Biochemist: An arginine sits on a target loop, in a site otherwise rich in acidic and nonpolar side chains. The protein is 5-formyltetrahydrofolate cyclo-ligase from Ceratobasidiaceae, and its partner is a 63-residue minibinder.

Target: MSVPNTIKTQKAALRKSVLNVRSLLSAAQIKSSSEAITKKLLESSEFQTSTSVSCFLSMEGEVDTDGIVRSALDSVTIPELRQPKGKTLYVPRMNGRVINMLRVYDIQDLDSLEAGKWGIREPSPTRDGSERQEALQNGGLDLIVMPGVAFDRNLARLGYGRGYYDRFINSYAEKYGEAQIPKLVGIALDEQIVESGMIPMESHDRSLHVIITPTESYTKGRV

Starting binder: MTKLEELKMVLGILYYARIRRIYILNGLPESEMQEAIKEMKERVAAGKTEEELQETMKEVKEM

A model of the two together, with the target as the first chain:
Amino acid sequence: MSVPNTIKTQKAALRKSVLNVRSLLSAAQIKSSSEAITKKLLESSEFQTSTSVSCFLSMEGEVDTDGIVRSALDSVTIPELRQPKGKTLYVPRMNGRVINMLRVYDIQDLDSLEAGKWGIREPSPTRDGSERQEALQNGGLDLIVMPGVAFDRNLARLGYGRGYYDRFINSYAEKYGEAQIPKLVGIALDEQIVESGMIPMESHDRSLHVIITPTESYTKGRV
Amino acid sequence: MTKLEELKMVLGILYYARIRRIYILNGLPESEMQEAIKEMKERVAAGKTEEELQETMKEVKEM
């Protein structure tokens, strides 16, 4: 007796397939792809104009975000880009069914982060005896750099199946209004881009504003 | 999804991405890239082995 296909089953099968492909990529290929993505993101208007950014810290096999988070904290003016100063950086920490976007204050703070339960570096809820600032409480978040398993050219995103980012974005919109939702920028290896229509989208799944790969950037409104 | 369907999906994702990378990084025409992807889709759908798909990739790389 076959089990009927459902959106959950389709999502799980697609995750399995893309994660299999990702596992075939060499460390060198991921490194070079991550460098190209980092360059494109740092040069983007979305990153350059933002003052308050959330960016994940990578697990093995993902796009490496180290260059992105260090650049967000760095106050260096790059002459070619005329970038003025460091940004407020938030890094996700898993907390049960939600993520908290916790402030990482400087490079020393970033370098002090320890791996959590999942092997991903996470900020502790406190730093030097004080609670870290949180993006949901502070507001003014301009940009979220988003992970995912698969993406498509119509700006769909397939996450790891826990709904963390969708719930955070919905909570943010509930508190500050839909007009205040940050730019949602996905970063993806080329091998994470699937054909349009393959990612089943439900009514509460959020589309991204931009997807950056090593070779391309996808945005809404292109004909 | 059957085992064969899963294999075809994995091979498709892998080889379509490789074709796109080659064409984009070498500044080759979008129309030629789409034709190469179409040919690869036909070979994947036909159940070609990974060795046969790699032969197709050699032709793409030589362009």

Structural biologist: That arginine is the target's R153, and the binder approaches mainly with its first helix. Every structure and outcome here is computed, not measured. Each round is compared with the parent, the best design so far, which only an improvement replaces.

Biochemist: The binder's R20 lies against R153 and forms a salt bridge with the target's E216. If R20H were the only difference from the parent, would binding stay the same?

Structural biologist: No, it is predicted to decrease, and the model cannot place the binder reliably. Histidine is shorter and mostly uncharged, so it may give up the salt bridge without offering anything in return.

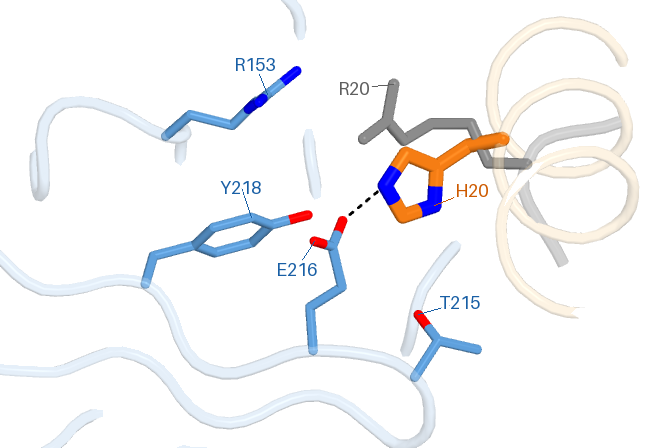
R20H near R153, T215, E216 and Y218, with the old side chain gray, the new one orange and target residues blue. Throughout, dashed lines are the polar contacts of just the one model drawn; a bond that most other predictions lack is treated as absent in the text.

Biochemist: Should R20P, replacing that same arginine between R153 and E216, be avoided?

Structural biologist: No, it greatly boosts predicted binding and becomes the parent. Proline only grazes R153. The binder's Y16 gains a hydrogen bond to R153, while I13 gains the target's S17 and V18 and leaves V194. Relief of charge repulsion can hardly be the whole reason, since histidine should offer that too. Proline may also change how the helix sits.

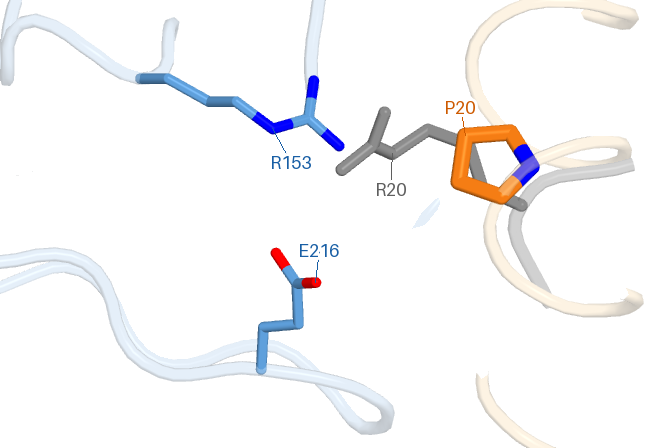
R20P with the target's R153 and E216.

Biochemist: The binder's Y16 now touches R153, V194 and E195, R18 pairs with the target's E191, and M1 has no steady contact. Would you expect M1W, Y16N and R18M to loosen the hold?

Structural biologist: Yes, the modelled hold loosens sharply, leaving no trustworthy arrangement. Losing the broad tyrosine ring or the salt bridge could each matter, but this round cannot separate them.

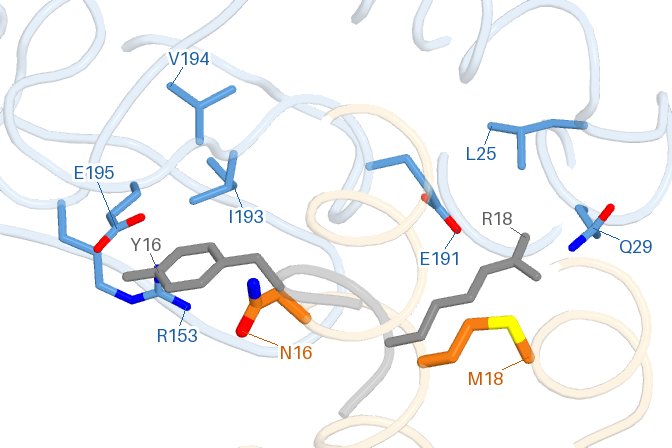
Y16N and R18M with the target's L25, Q29, R153, E191 and I193 to E195.

Biochemist: The binder's M9 rests on the target's L14 and S17, while R18 and K41 pair with E191 and E195. With M9P, R18N and K41N, would binding stay the same?

Structural biologist: No, it is predicted to fall steeply, and the placement becomes uncertain. The positive partners of both glutamates disappear, and proline may disturb the helix at position 9. Any of these could be responsible.

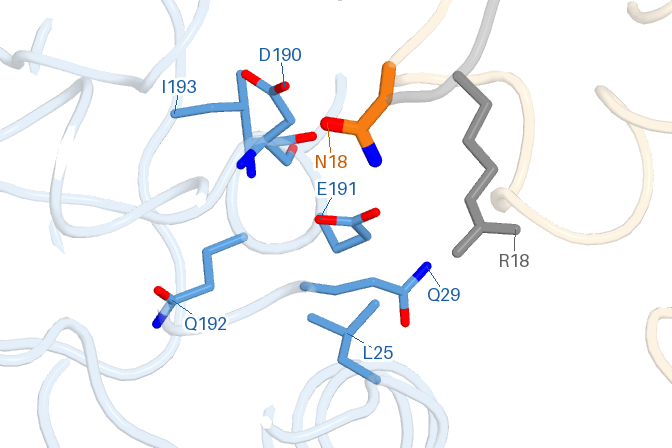
R18N, laid onto the earlier design's pose, near the target's L25, Q29 and D190 to I193.

Biochemist: The binder's V10 touches S17, A17 lies against the target's D190 and E191, and R21 forms salt bridges with those acids. Should V10E, A17D and R21H be avoided?

Structural biologist: As a set, yes: predicted binding drops heavily, with no dependable complex. Adding negative charge beside an acidic patch while removing an arginine plausibly causes repulsion, though no substitution is isolated.

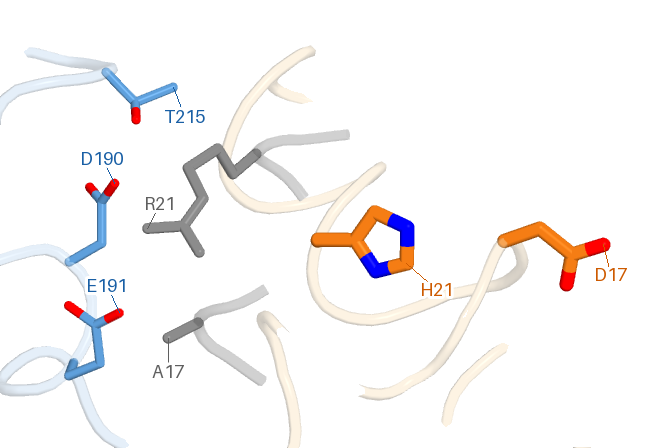
R21H and A17D, laid onto the earlier design's pose, near the target's D190, E191 and T215.

Biochemist: K41, on the binder's second helix, pairs with E195. Would K41Y alone loosen the hold?

Structural biologist: Yes, the predicted hold is far weaker, and the binder has no clear position. Tyrosine cannot form a salt bridge, which suggests that the lysine's charge matters here.

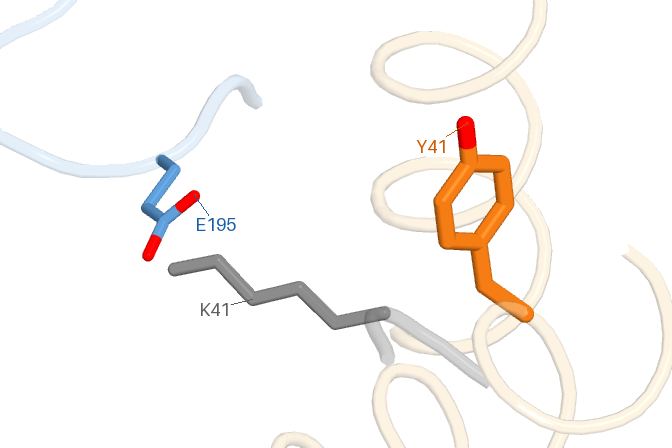
K41Y, laid onto the earlier design's pose, beside the target's E195.

Biochemist: Return to M9, against the target's L14 and S17. If M9F were the only change, would binding hold steady?

Structural biologist: No, the model predicts a large decrease and settles on no convincing fit. Both residues are nonpolar, so shape is the likelier issue: flexible methionine may adapt where a rigid ring cannot.

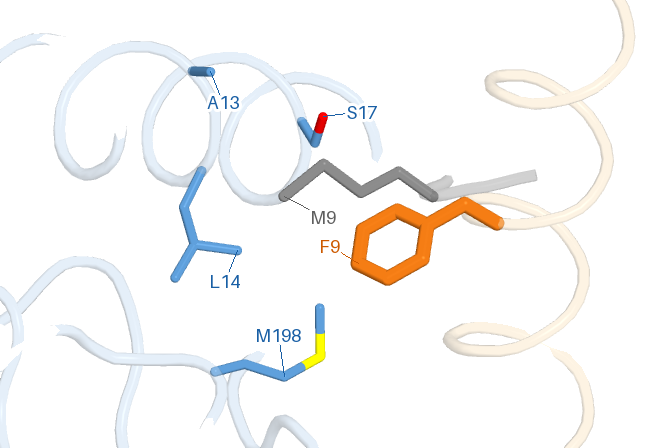
M9F with the target's A13, L14, S17 and M198.

Biochemist: Should M1P, P20A and K41N be avoided? The binder's M1 has no steady partner, P20 brushes R153, and K41 pairs with E195.

Structural biologist: Together, yes. Computed binding drops a long way, and the docking is unreliable. That agrees with the earlier losses of K41, but removing the proline might contribute too.

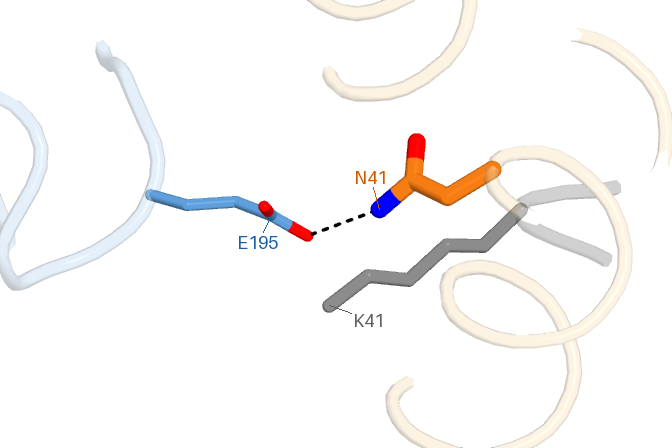
K41N beside the target's E195.

Biochemist: The binder's A17 sits against D190 and E191. Would you expect A17E to loosen the hold?

Structural biologist: Yes, it is predicted to loosen greatly, with no credible placement. Glutamate brings both bulk and negative charge to a close approach between the helix and these acids, and either could push the binder away.

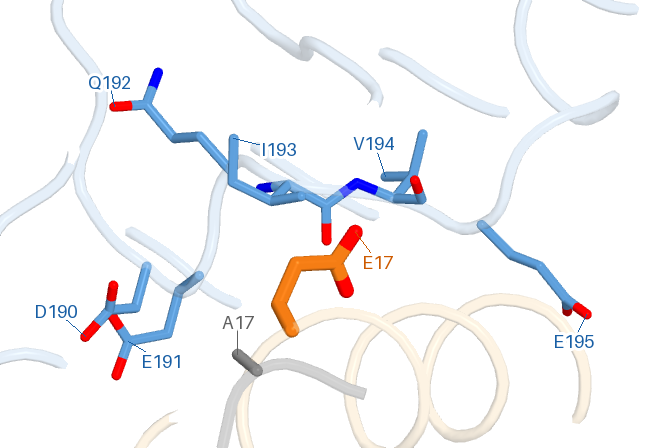
A17E, laid onto the earlier design's pose, near the target's D190 to E195.

Biochemist: The binder's G12 has no steady target contact. With G12H alone, would binding remain the same?

Structural biologist: No, it is predicted to increase, and this becomes the parent. H12 lies against E195 and hydrogen-bonds to it, while A17 loses touch with D190. The gain probably comes from a new polar partner for the glutamate, and replacing glycine may also steady the helix.

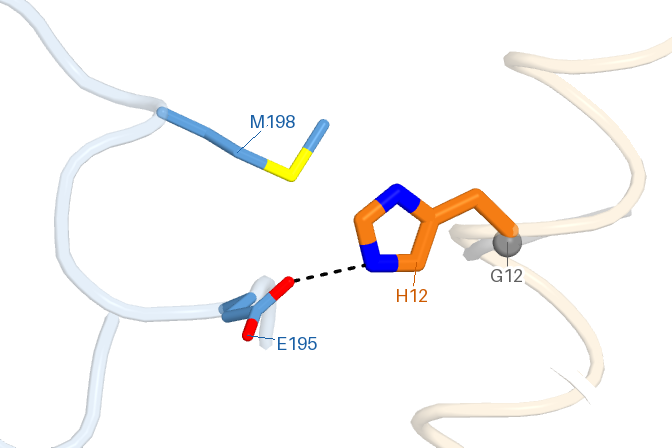
G12H with the target's E195 and M198.

Biochemist: The binder's V10 touches S17, its L14 skims the target's V21 and E191, and K41 pairs with E195. Should V10M, L14P and K41P be avoided?

Structural biologist: In combination, yes: predicted binding collapses, and no reliable complex emerges. Prolines could disrupt both helices, and the salt bridge goes as well. This says little about methionine at position 10.

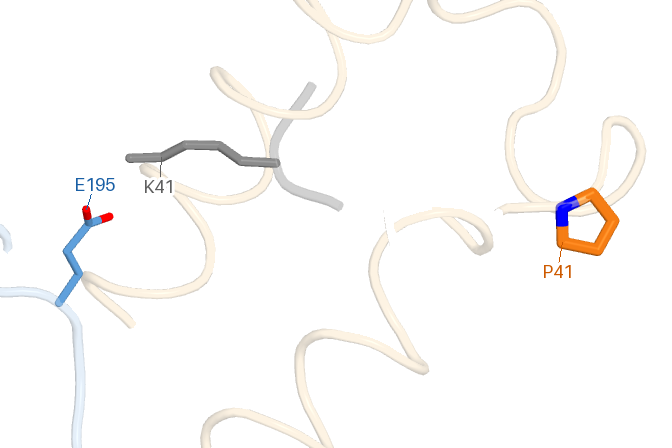
K41P, laid onto the earlier design's pose, beside the target's E195.

Biochemist: Now V10Q, P20R and E62K. The binder's V10 touches S17, P20 grazes R153, and E62 has no steady contact. Would these loosen the hold?

Structural biologist: No, they tighten the modelled hold, giving a new parent. Q10 spans the target's S17, N20 and V21. R20 is again close to the like-charged R153, but pairs with E216 and hydrogen-bonds to Y218. K62 has no steady partner.

Elsewhere, the binder's E30 forms a salt bridge with R153, L14 settles against V21, and L25 replaces I24 against T215, while H12 keeps its hydrogen bond but lies less snugly on E195. Perhaps E30 offsets the repulsion between the arginines. The credit belongs to the whole set.

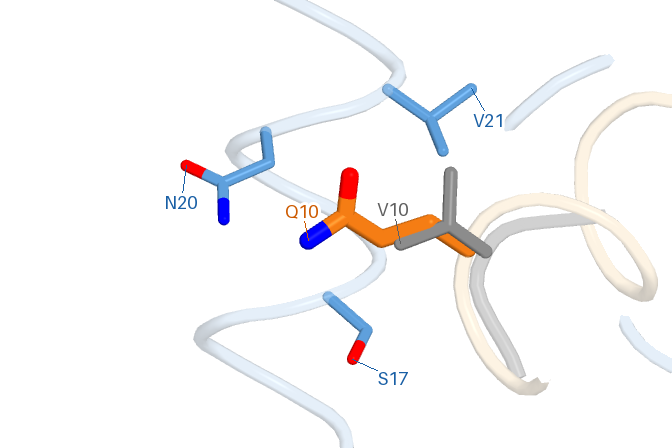
V10Q with the target's S17, N20 and V21.

Biochemist: The binder's Q10 covers S17, N20 and V21, while I22 and G47 have no steady contacts. With Q10I, I22T and G47A, would binding stay the same?

Structural biologist: Yes, it is predicted to stay about the same, so the parent is kept. I10 touches the same residues, and T22 and A47 remain out of contact. I13 gains the target's V194 and M198, and I24 regains T215. Glutamine's amide seems dispensable, at least in this combination.

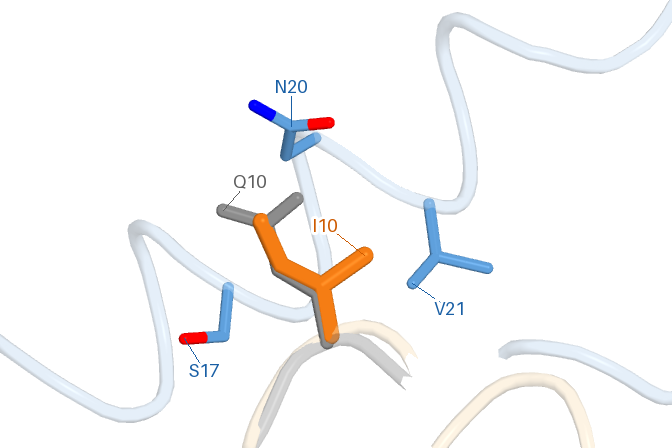
Q10I with the target's S17, N20 and V21.

Biochemist: The binder's Y15 has no steady contact with the target. Should Y15W be avoided?

Structural biologist: Not necessarily; the prediction is neutral, and it is not carried forward. Tryptophan finds no partner either, so the larger ring presumably has nothing to add.

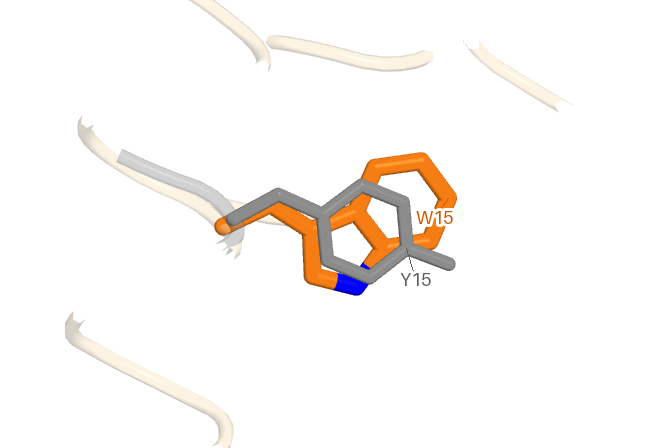
Y15W, with no target residue close enough to be drawn.

Biochemist: E39, on the binder's second helix, also lacks a steady contact. Would you expect E39G to loosen the hold?

Structural biologist: No, the computed hold is essentially unchanged, and the parent stays. G39 is also clear of the target. Glycine can weaken a helix, but any such cost does not show here.

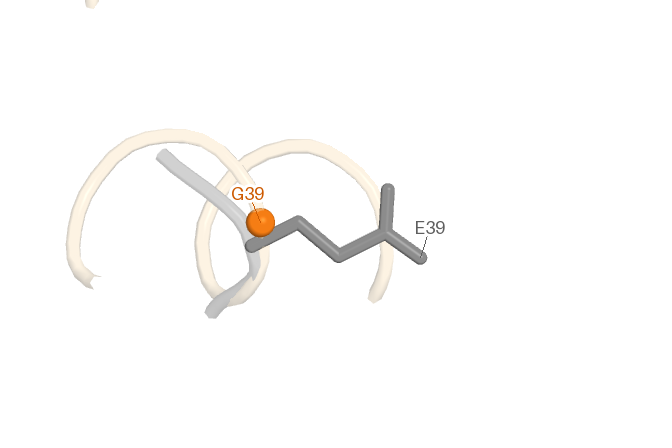
E39G, with no target residue near enough to be drawn.

Biochemist: The binder's I13 touches S17, V18 and V21, its L14 touches V21, and K61 rests on the target's L24. With I13Y, L14Y and K61I, would binding remain the same?

Structural biologist: No, it is predicted to decrease greatly. Y13 keeps the old contacts, adds V194 and M198, and hydrogen-bonds to the backbone of E191. Y14 still meets V21, but I61 loses L24. The binder's M1 and M9 reach the target's T9 and A13, while M9 leaves S17 and Q10 leaves N20 and V21. The rings may displace the helix, though losing K61 could also matter. New contacts need not mean a better fit.

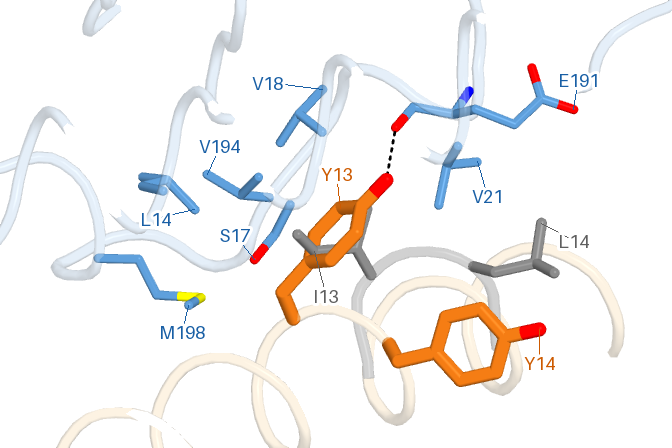
I13Y and L14Y with the target's L14, S17, V18, V21, E191, V194 and M198.

Biochemist: Should Q10V be avoided, where the binder's glutamine touches S17, N20 and V21?

Structural biologist: Yes, predicted binding drops sharply. Yet valine touches the same residues, and I24 regains T215, so the contacts do not explain it. Glutamine and isoleucine both reach farther and may fill this spot better in the present parent. It does suggest that V10Q contributed to the earlier gain.

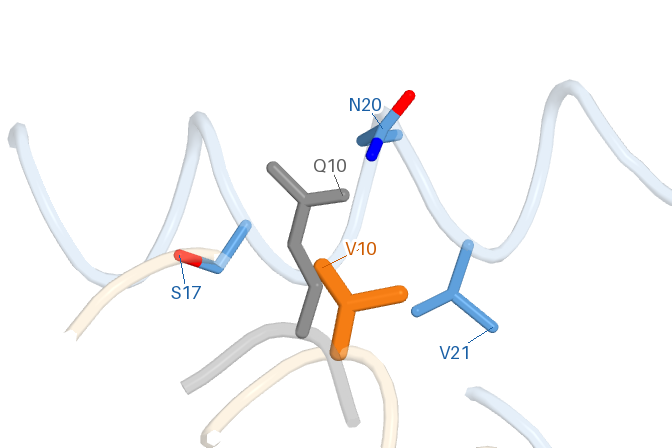
Q10V with the target's S17, N20 and V21.

Biochemist: The binder's L25 lies against the target's T215. Would L25T loosen the hold?

Structural biologist: No, the predicted hold is about the same, and the parent stands. Threonine only brushes T215, while H12 lies closer against E195 and K41 less so. The leucine's contact is probably peripheral.

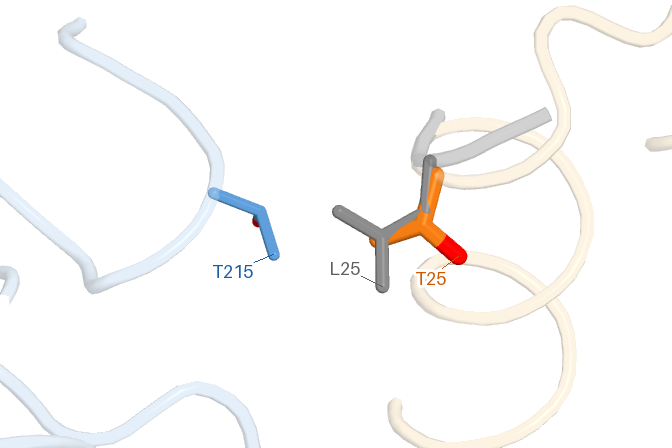
L25T beside the target's T215.

Biochemist: Which design comes out best overall?

Structural biologist: The one made by V10Q, P20R and E62K, with a confident modelled interface and far better predicted binding than the start. Since position 20 has returned to arginine, the net substitutions are V10Q, G12H and E62K.

Final binder: MTKLEELKMQLHILYYARIRRIYILNGLPESEMQEAIKEMKERVAAGKTEEELQETMKEVKKM

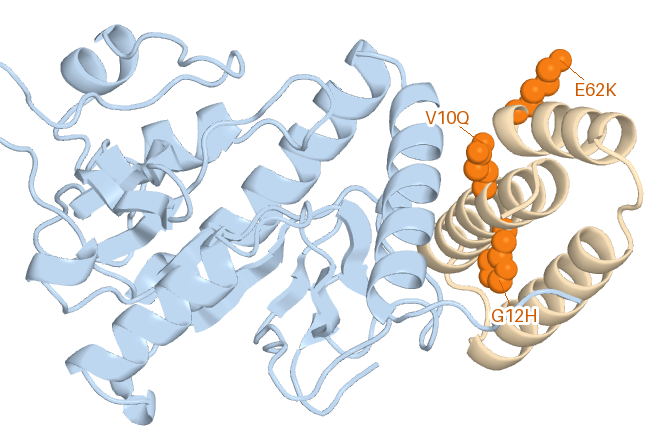
The final complex, with the target pale blue, the binder pale orange and side chains that differ from the start as orange spheres.

Biochemist: What does this target want from a binder?

Structural biologist: The predictions favor a helix with well-fitted side chains along the target's L14, S17, V18 and V21: flexible methionine at binder position 9, glutamine or possibly isoleucine at 10, and aliphatic residues at 13 and 14.

For the acidic patch, they favor K41 and H12 at E195, and a small, uncharged A17 by E191. R18 and R21 pair with E191, and Y16 covers I193 to E195, though none of those is tested alone. Near R153, position 20 depends on context: proline beats arginine early, while the best design has arginine engaging E216 and Y218, with E30 pairing with R153. Positions 15, 25 and 39 tolerate the changes tried.

The predictions disfavor acids at 17, removing K41's charge, phenylalanine at 9, histidine at 20 and a return to valine at 10. Tyrosines at 13 and 14, and prolines at 9, 14 or 41, are also suspect, but appear only alongside other substitutions.